# Side-chain swaps in a nanobody against a flavodoxin-like protein

The target is a flavodoxin-like domain-containing protein from Bacillota.

Target sequence: MIGIVYSSKTGNTQSLANSLNFMESKYCVSVEDAKDLEPVDLLCIGFWCDKGDCDDQMKQYLSTLRNQNVFLFGTAGFGKSKEYFEMILKNVQSHLDASNCVKGTWMCQGKMPLAIRAKFESNPEMLKNFDEALKHPNDKDVNSLIKSVNEVL

Starting nanobody, numbered sequentially: QVQLVETGGGLVQAGGSLRLSCVASGGTESILNLGWFRQAPGKERDFVAGITIKDGFTYYQDSVKGRFTISRDNAKNTVYLQMNSLKPEDTAVYYCKAVDKRSPSSPETRYVWGRGTLVTVSS

Backbone model:
């Protein structure tokens, strides 16, 4: 039995969390509502990338966890390289006490608001990354996430 | 209250096809996901396929991927499970499931189940 706690800014991570919730979780809640939750065999924690890390509310939540098996999943608007995702995941994991066990990690790109596209018009590589990220999350991402979670259950 | 009704079950030869339908009614605007589980005699219920309502993402248990297709009719709050290349191990009662979230700000999620439809695949 899994539990799901997520933080989401523009809906990317929430959409992934909702897909996982179909797998019959004990709870699926936003991090701001994550109080007095029942113990679970695997806690799936969803974040969005905020300047190379998770957001401050998620950092605080992660710091409270003890003796918990954890699966981390996240979305990022910039970049898609393995090195970039691994850097983010390392930073996010650093907020967990050593008593916790990270059973797996997963990331994909996430669409950014169209309103900010103009900020990247002078940088062709960033525009390309912005436009590629518009296709995410997608069916392949969702199936990959579900498979990755099932592999560590 | 959300209610789910499955139809389309029956007896079919191995290698054959069936199409299951699930009609959702009764306050369906709060449904996040619809999909299918199945339960073989003496076994626990097992995930088959699902679809998100907002984004239309489809996802499958590995054992049915490529053989089963989930789809929906947005206008009718109906999901379908097209089952091709059926095998005797697909024999089960198939249940429609909805994930219903009453309020966007509420932490409470409600799981709604249909009564099931029997699929029997003979050798």
């Amino acid at each position: 039995m899994i539990g799901i706690v997520y933080s989401s800014k523009t809906g990317n991570t929430q959409s992934l969390a909702n897909s996982l919730n179909f797998m019959e979780s004990k709870y699926c809640v936003s991090v701001e509502d994550a109080k007095d939750l029942e113990p679970v065999d695997l806690l799936c924690i969803g974040f969005w990338c905020d300047k190379g890390d998770c957001d401050d509310q998620m950092k605080q939540y992660l710091s409270t966890l003890r003796n918990q098996n954890v699966f981390l999943f996240g979305t990022a608007g910039f970049g898609k390289s393995k090195e970039y995702f691994e850097m983010i995941l390392k930073n996010v994991q650093s907020h967990l006490d050593a008593s916790n066990c990270v059973k797996g990690t997963w990331m994909c790109q996430g669409k950014m608001p169209l309103a900010i596209r103009a900020k990247f018009e002078s940088n062709p590589e960033m525009l390309k990354n912005f436009d590629e990220a518009l296709k995410h999350p997608n069916d392949k991402d969702v199936n990959s996430l579900i498979k990755s979670v099932n592999e560590v259950l | 209250q959300v209610q789910l009704v499955e139809t389309g079950g029956g007896l079919v030869q191995a290698g054959g096809s069936l199409r299951l339908s699930c009609v959702a009614s009764g306050g369906t605007e709060s449904i996040l996901n619809l999909g299918w589980f199945r339960q073989a005699p003496g076994k626990e219920r097992d995930f088959v396929a699902g679809i998100t309502i907002k984004d239309g993402f489809t996802y499958y248990q590995d054992s049915v991927k490529g053989r089963f297709t989930i789809s929906r009719d947005n206008a009718k709050n109906t999901v379908y499970l097209q089952m091709n290349s059926l095998k005797p191990e697909d024999t089960a009662v198939y249940y429609c499931k909805a994930v219903d979230k009453r309020s966007p700000s509420s932490p409470e999620t409600r799981y709604v189940w249909g009564r099931g439809t029997l699929v029997t695949v003979s050798s």

All structures and binding effects here are computed, and only experiments could confirm them.

## Phenylalanine 57 to threonine, valine 99 to glutamine

The nanobody's Phe57, in CDR2, rests against target Pro137, Asn138 and Val142, while Val99, in CDR3, meets target Phe22. The variant is predicted to bind far more weakly and has no reliable pose. Both swaps make hydrophobic contacts more polar, so either could be responsible.

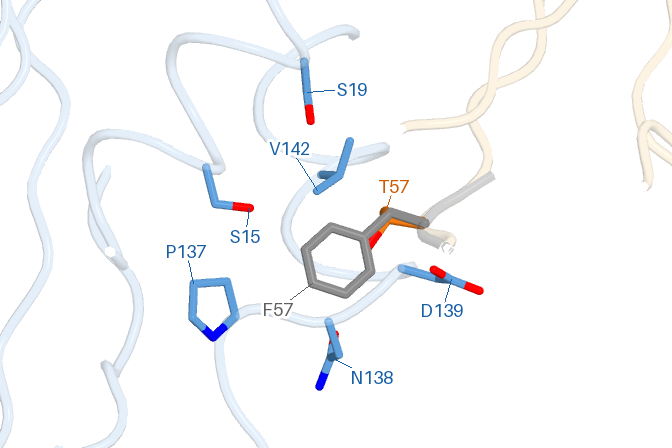
Phenylalanine 57 to threonine, overlaid on the parent's pose, with the old side chain gray, the new orange, and target residues including Pro137 and Val142 blue. In every panel, a dashed line is a polar contact in that particular model; a bond that most other predictions lack is treated as absent in the text.

## Phenylalanine 57 to arginine, tyrosine 111 to histidine

Phe57 covers the target's Val142 patch, and CDR3's Tyr111 hydrogen-bonds to target Asn21 and Ser25. The predicted effect is strongly negative, again without a trustworthy pose. Arginine may suit a partly hydrophobic patch poorly, and histidine may be too short for tyrosine's bonds.

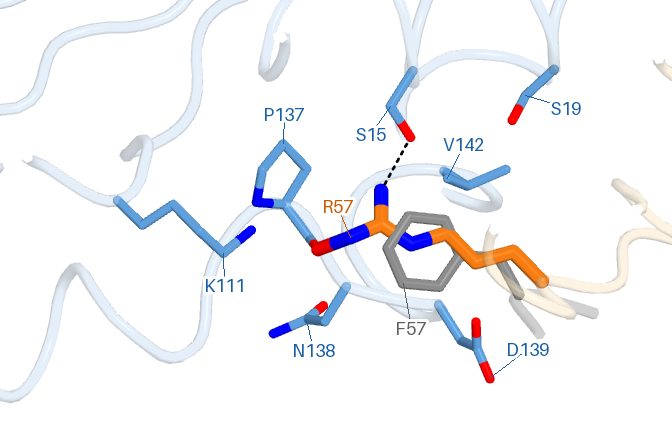
Phenylalanine 57 to arginine, with target Pro137, Asp139 and Val142.

## Glycine 35 to arginine, tyrosine 111 to phenylalanine

Gly35, in CDR1, grazes target Phe22, and Tyr111 bonds to target Asn21 and Ser25. Predicted binding is much weaker, and no convincing complex forms. Arginine may not fit in glycine's space, though the missing tyrosine hydroxyl could also matter.

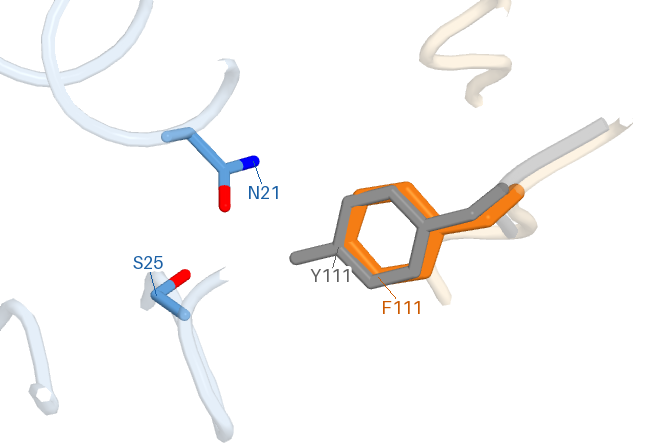
Tyrosine 111 to phenylalanine, overlaid on the parent's pose, with target Asn21 and Ser25.

## Threonine 109 to leucine

Thr109, in CDR3, only brushes target Asn21 and Cys28. This variant is predicted to bind far more tightly and becomes the parent sequence.

Leu109 lies against Tyr27 and Cys28 on a target strand, and the nanobody's Lys101 gains a hydrogen bond to the Cys28 backbone. Elsewhere, Thr52 reaches target Phe22 and Tyr59 shifts from target Ser19 to Asn143, while some framework contacts fade. The longer, nonpolar side chain probably anchors CDR3 by burying surface that threonine leaves open.

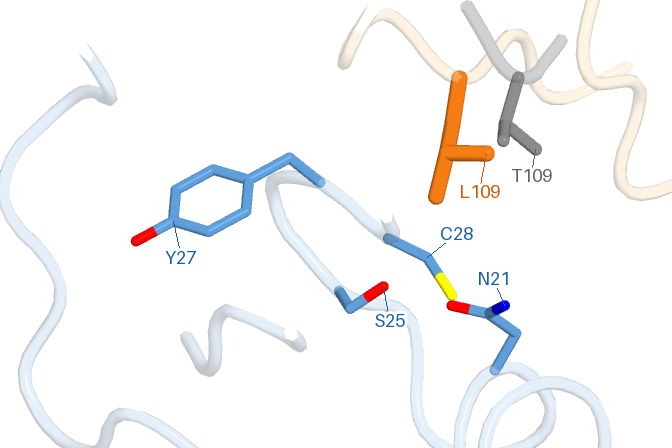
Threonine 109 to leucine, with target Tyr27 and Cys28.

## Phenylalanine 57 to tyrosine, lysine 101 to valine

Phe57 contacts target Pro137, Asn138 and Val142, and CDR3's Lys101 bonds to the target Cys28 backbone. The pair is predicted to bind more weakly. Tyr57 keeps those contacts, reaches target Ser15 and bonds to the Pro137 backbone, but Val101 makes no lasting contact. The nanobody's Glu108 also approaches target Glu38, so repulsion and the lost lysine bond may outweigh the gains.

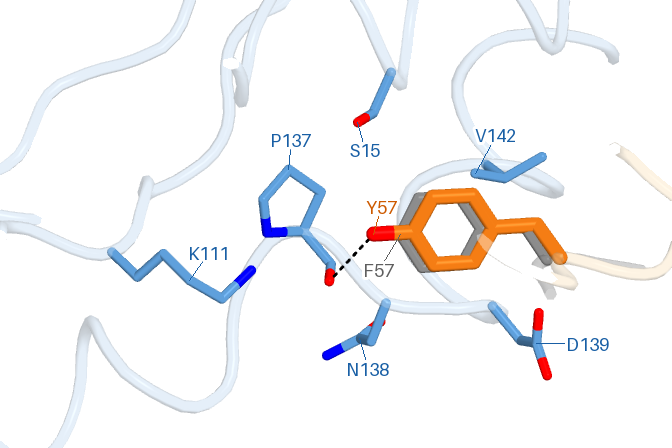
Phenylalanine 57 to tyrosine, with target Ser15, Pro137 and Val142.

## Leucine 32 to isoleucine, phenylalanine 57 to leucine

Leu32, in CDR1, skims target Asn18 and Asn21, while Phe57 occupies the Val142 patch. The predicted effect is positive, and both swaps enter the parent sequence.

Ile32 settles against target Asn21. Leu57 trades target Pro137 for Ser15, keeping Asn138 and Val142. The nanobody's Thr58 adds a hydrogen bond to target Asp139, and Asp62 forms a salt bridge with target Lys147. A smaller hydrophobic residue may let CDR2 sit closer, although neither swap can be credited alone.

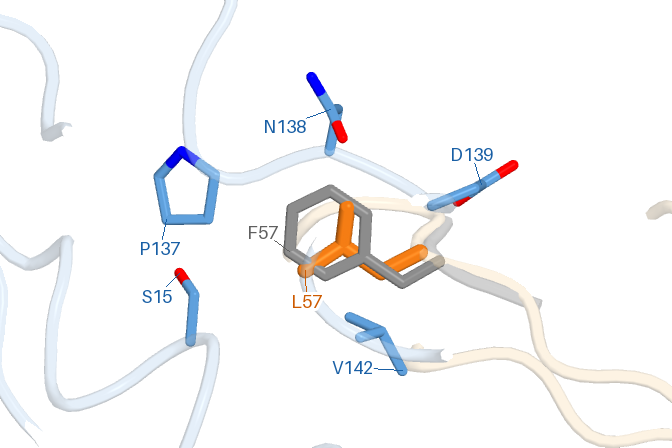
Phenylalanine 57 to leucine, with target Ser15, Asn138 and Val142.

## Leucine 57 to isoleucine, threonine 58 to tyrosine

Leu57 touches target Ser15, Asn138 and Val142, and Thr58 bonds to target Asp139 through backbone and side chain. Binding is predicted to be far weaker. Ile57 contacts only Asp139 and Val142, Tyr58 loses the hydrogen bonds, and the Asp62 salt bridge disappears. Altered branching or added bulk may displace CDR2.

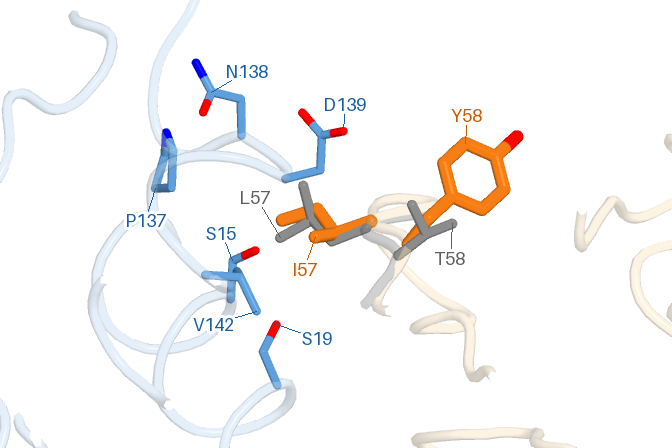
Leucine 57 to isoleucine and threonine 58 to tyrosine, with target Asp139 and Val142.

## Tyrosine 59 to asparagine, valine 99 to isoleucine

CDR2's Tyr59 spans target Phe22, Asn143 and Ile146, whereas Val99 now just reaches target Asn21. The variant is predicted to bind much more weakly. Ile99 meets Asn21, but Ile32 loses it, Asn59 misses Asn143, and the salt bridge goes. Small, polar asparagine probably covers this largely hydrophobic site less well than a ring.

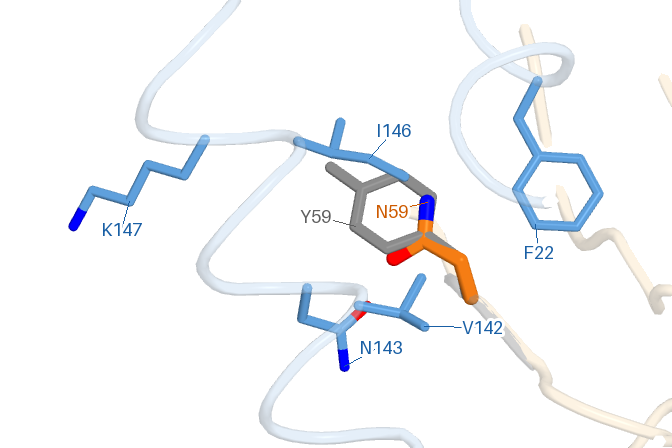
Tyrosine 59 to asparagine, with target Phe22, Asn143 and Ile146.

## Tyrosine 59 to asparagine, proline 107 to arginine

Tyr59 sits by target Phe22, Asn143 and Ile146, and CDR3's Pro107 lies against target Val29 and Leu37. Here the predicted effect is negative. Arg107 keeps proline's contacts and bonds to the target Lys35 backbone, while Asn59 again misses Asn143. The shared swap points to Tyr59 as valuable, without isolating it.

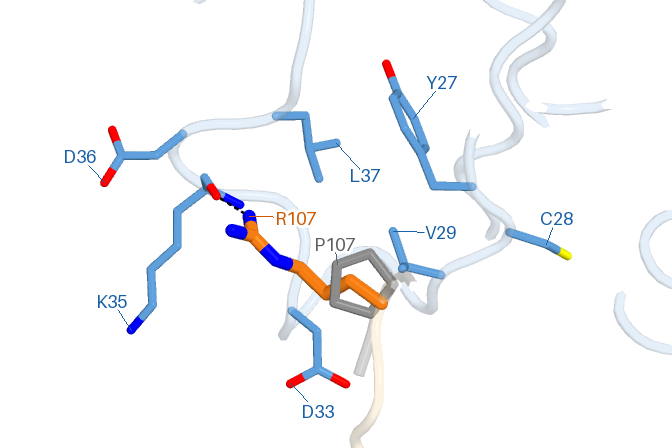
Proline 107 to arginine, with target Val29, Lys35 and Leu37.

## Threonine 58 to isoleucine

Thr58 hydrogen-bonds to target Asp139 through backbone and hydroxyl. Predicted binding is about the same, so the parent sequence stays. Ile58 keeps only the backbone bond, suggesting that the hydroxyl is dispensable.

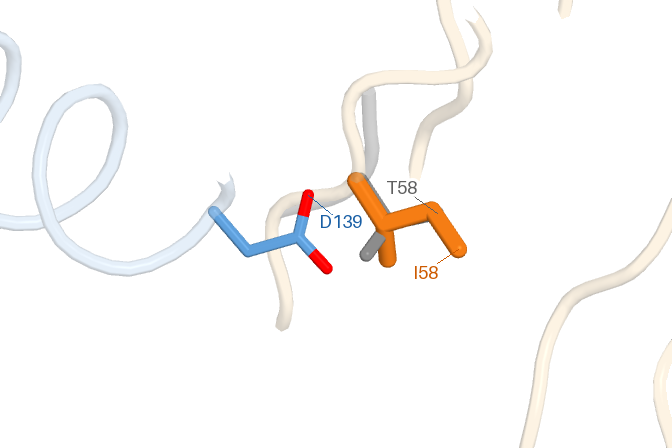
Threonine 58 to isoleucine, with target Asp139.

## Isoleucine 51 to leucine

Ile51, in CDR2, has only glancing contact with target Phe22. The predicted effect is neutral, and the swap is not kept. Leu51 is equally peripheral, and the loss of the Ile32 contact with target Asn21 and the Pro107 contact with target Val29 seems to cost little.

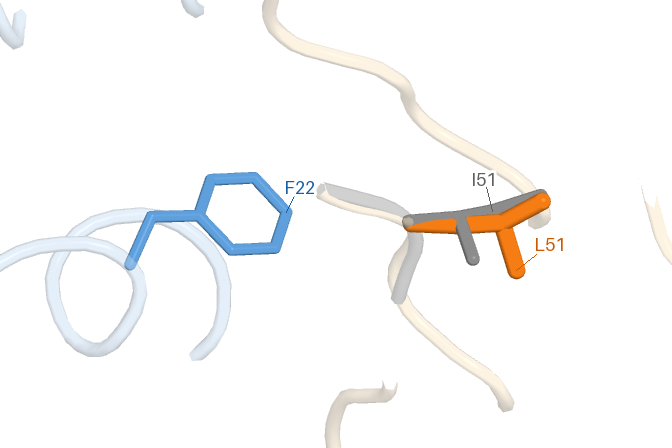
Isoleucine 51 to leucine, with target Phe22.

## Threonine 52 to alanine, lysine 54 to alanine

In CDR2, Thr52 nestles against target Asn18, Ser19 and Phe22, while Lys54 grazes target Gln14. Together the swaps are predicted to weaken binding greatly. Ala52 only skims Ser19, Ala54 has no stable contact, and the Ile32 contact and Asp62 salt bridge vanish. A gap left against the target helix is a plausible cause.

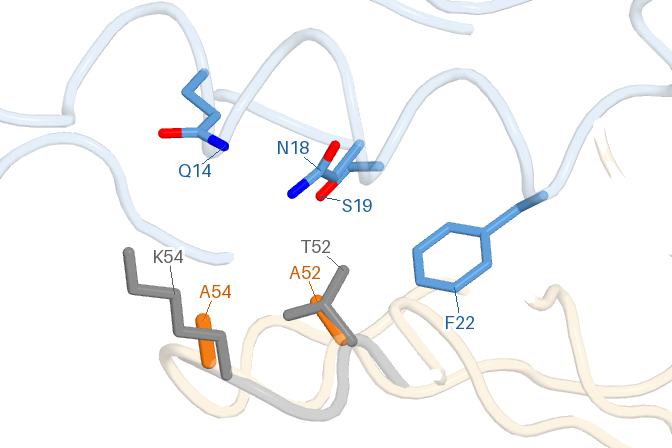
Threonine 52 and lysine 54 to alanine, with target Gln14, Asn18, Ser19 and Phe22.

## Leucine 34 to methionine, threonine 52 to asparagine

CDR1's Leu34 brushes target Phe22, and Thr52 meets target Asn18, Ser19 and Phe22. Predicted binding hardly changes, and the parent sequence remains. Met34 makes no persistent contact, but Asn52 retains Asn18 and Phe22 and hydrogen-bonds to target Ser19 and the Ser15 backbone. Another compact polar residue apparently fits here.

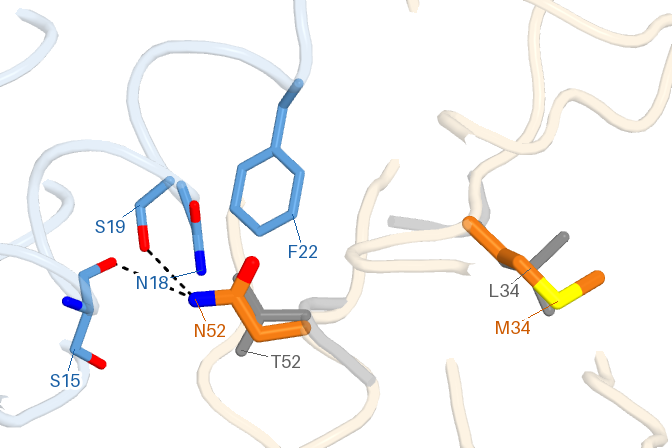
Threonine 52 to asparagine and leucine 34 to methionine, with target Ser15, Ser19 and Phe22.

## Tyrosine 111 to phenylalanine

In this parent, Tyr111 bonds to the target Ser25 backbone. The predicted effect is negligible, and tyrosine stays. Phe111 loses the bond, while Leu109 gains contact with Ser25. This casts suspicion on Arg35 in the earlier pairing, though Tyr111 was more engaged in that parent.

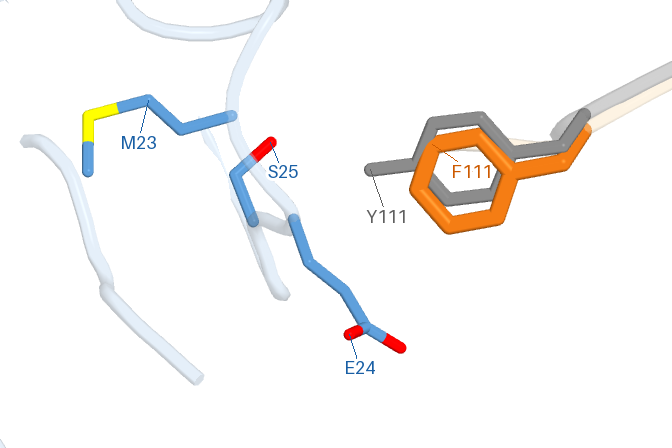
Tyrosine 111 to phenylalanine, with target Glu24 and Ser25.

## Isoleucine 32 to serine, threonine 52 to phenylalanine

Ile32 rests on target Asn21, and Thr52 on Asn18, Ser19 and Phe22. Far weaker binding is predicted, with no dependable pose. A ring at 52 may crowd the target helix, while serine at 32 gives up nonpolar surface.

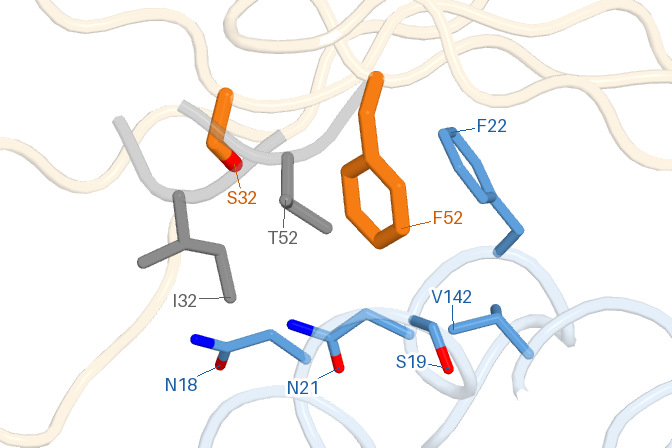
Threonine 52 to phenylalanine and isoleucine 32 to serine, with target Asn18, Asn21 and Phe22.

## Valine 99 to arginine, proline 107 to glycine

Val99 lightly contacts target Asn21, and Pro107 covers target Val29 and Leu37. The predicted effect is sharply negative. Arg99 reaches Asn21, but Gly107 merely skims the target strand, and both the Lys101 bond and the salt bridge are lost. Glycine removes packing surface and may loosen CDR3, though arginine could contribute.

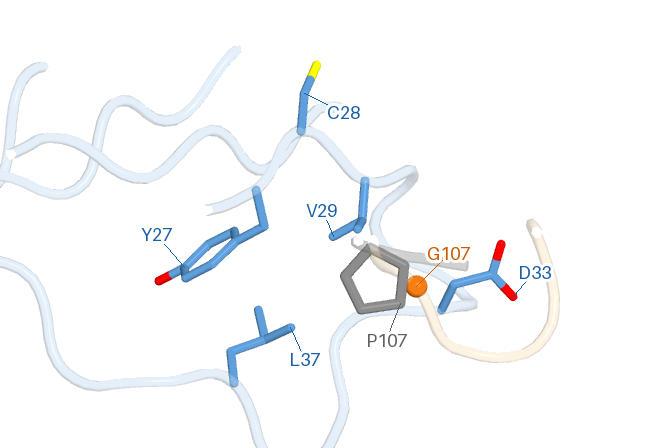
Proline 107 to glycine, with target Tyr27, Val29 and Leu37.

## Asparagine 33 to threonine, glutamate 108 to tyrosine

CDR1's Asn33 bonds to the target Asn18 backbone and touches Phe22, while CDR3's Glu108 has no consistent partner. The variant is predicted to bind more tightly, and both swaps are kept.

Thr33 retains only the Phe22 contact. Tyr108 lies against target Lys26, Tyr27 and Glu38 and bonds to the Glu38 backbone, and the nanobody's Lys54 gains a bond to target Gln14. Replacing a negative charge near Glu38 with a ring plausibly helps, but the swaps are not tested separately.

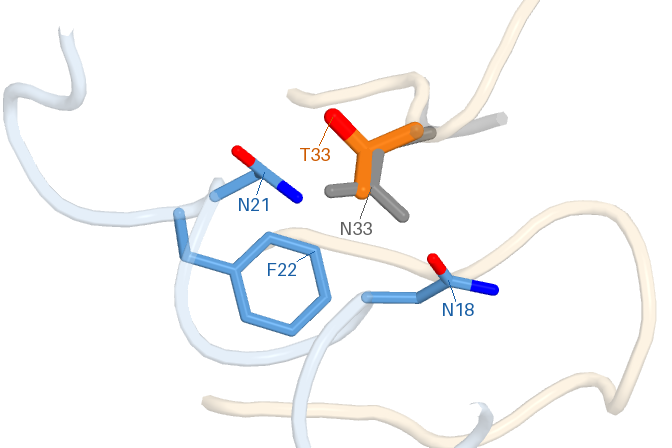
Asparagine 33 to threonine, with target Asn18, Asn21 and Phe22.

## What this target wants from a binder

The best design carries Ile32, Thr33, Leu57, Tyr108 and Leu109. It is predicted to bind far more tightly than the starting nanobody, with a confidently modelled interface.

Final sequence: QVQLVETGGGLVQAGGSLRLSCVASGGTESIITLGWFRQAPGKERDFVAGITIKDGLTYYQDSVKGRFTISRDNAKNTVYLQMNSLKPEDTAVYYCKAVDKRSPSSPYLRYVWGRGTLVTVSS

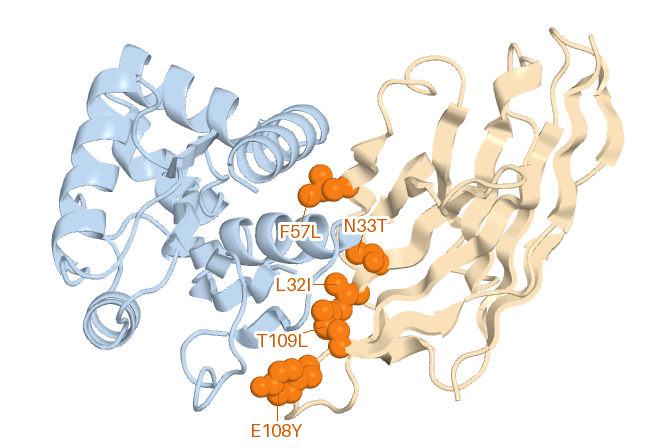
The final complex, with the target pale blue, the nanobody pale orange and the changed side chains as orange spheres.

The predictions favor covering two regions. Along the target's Lys26 to Val29 stretch, CDR3 benefits from hydrophobic Leu109, the only gain traced to a single swap. Beside it, aromatic Tyr108 and Pro107 add packing, and the backbones of 107 and 109 hydrogen-bond to the target's backbone.

On the target's helices, Phe22 is surrounded by the nanobody's Thr33, Phe47, Thr52 and Tyr59. The predictions favor a compact polar residue at 52, a ring at 59 reaching target Ile146, leucine at 57 against target Val142, and a backbone bond from 58 to target Asp139. The hydroxyls at 58 and 111 each appear optional.

The cautions come from paired swaps and are less certain. They are to avoid alanine or a large ring at 52, arginine at 35, tyrosine at 58, asparagine at 59, glycine at 107, and negative charge facing target Glu38.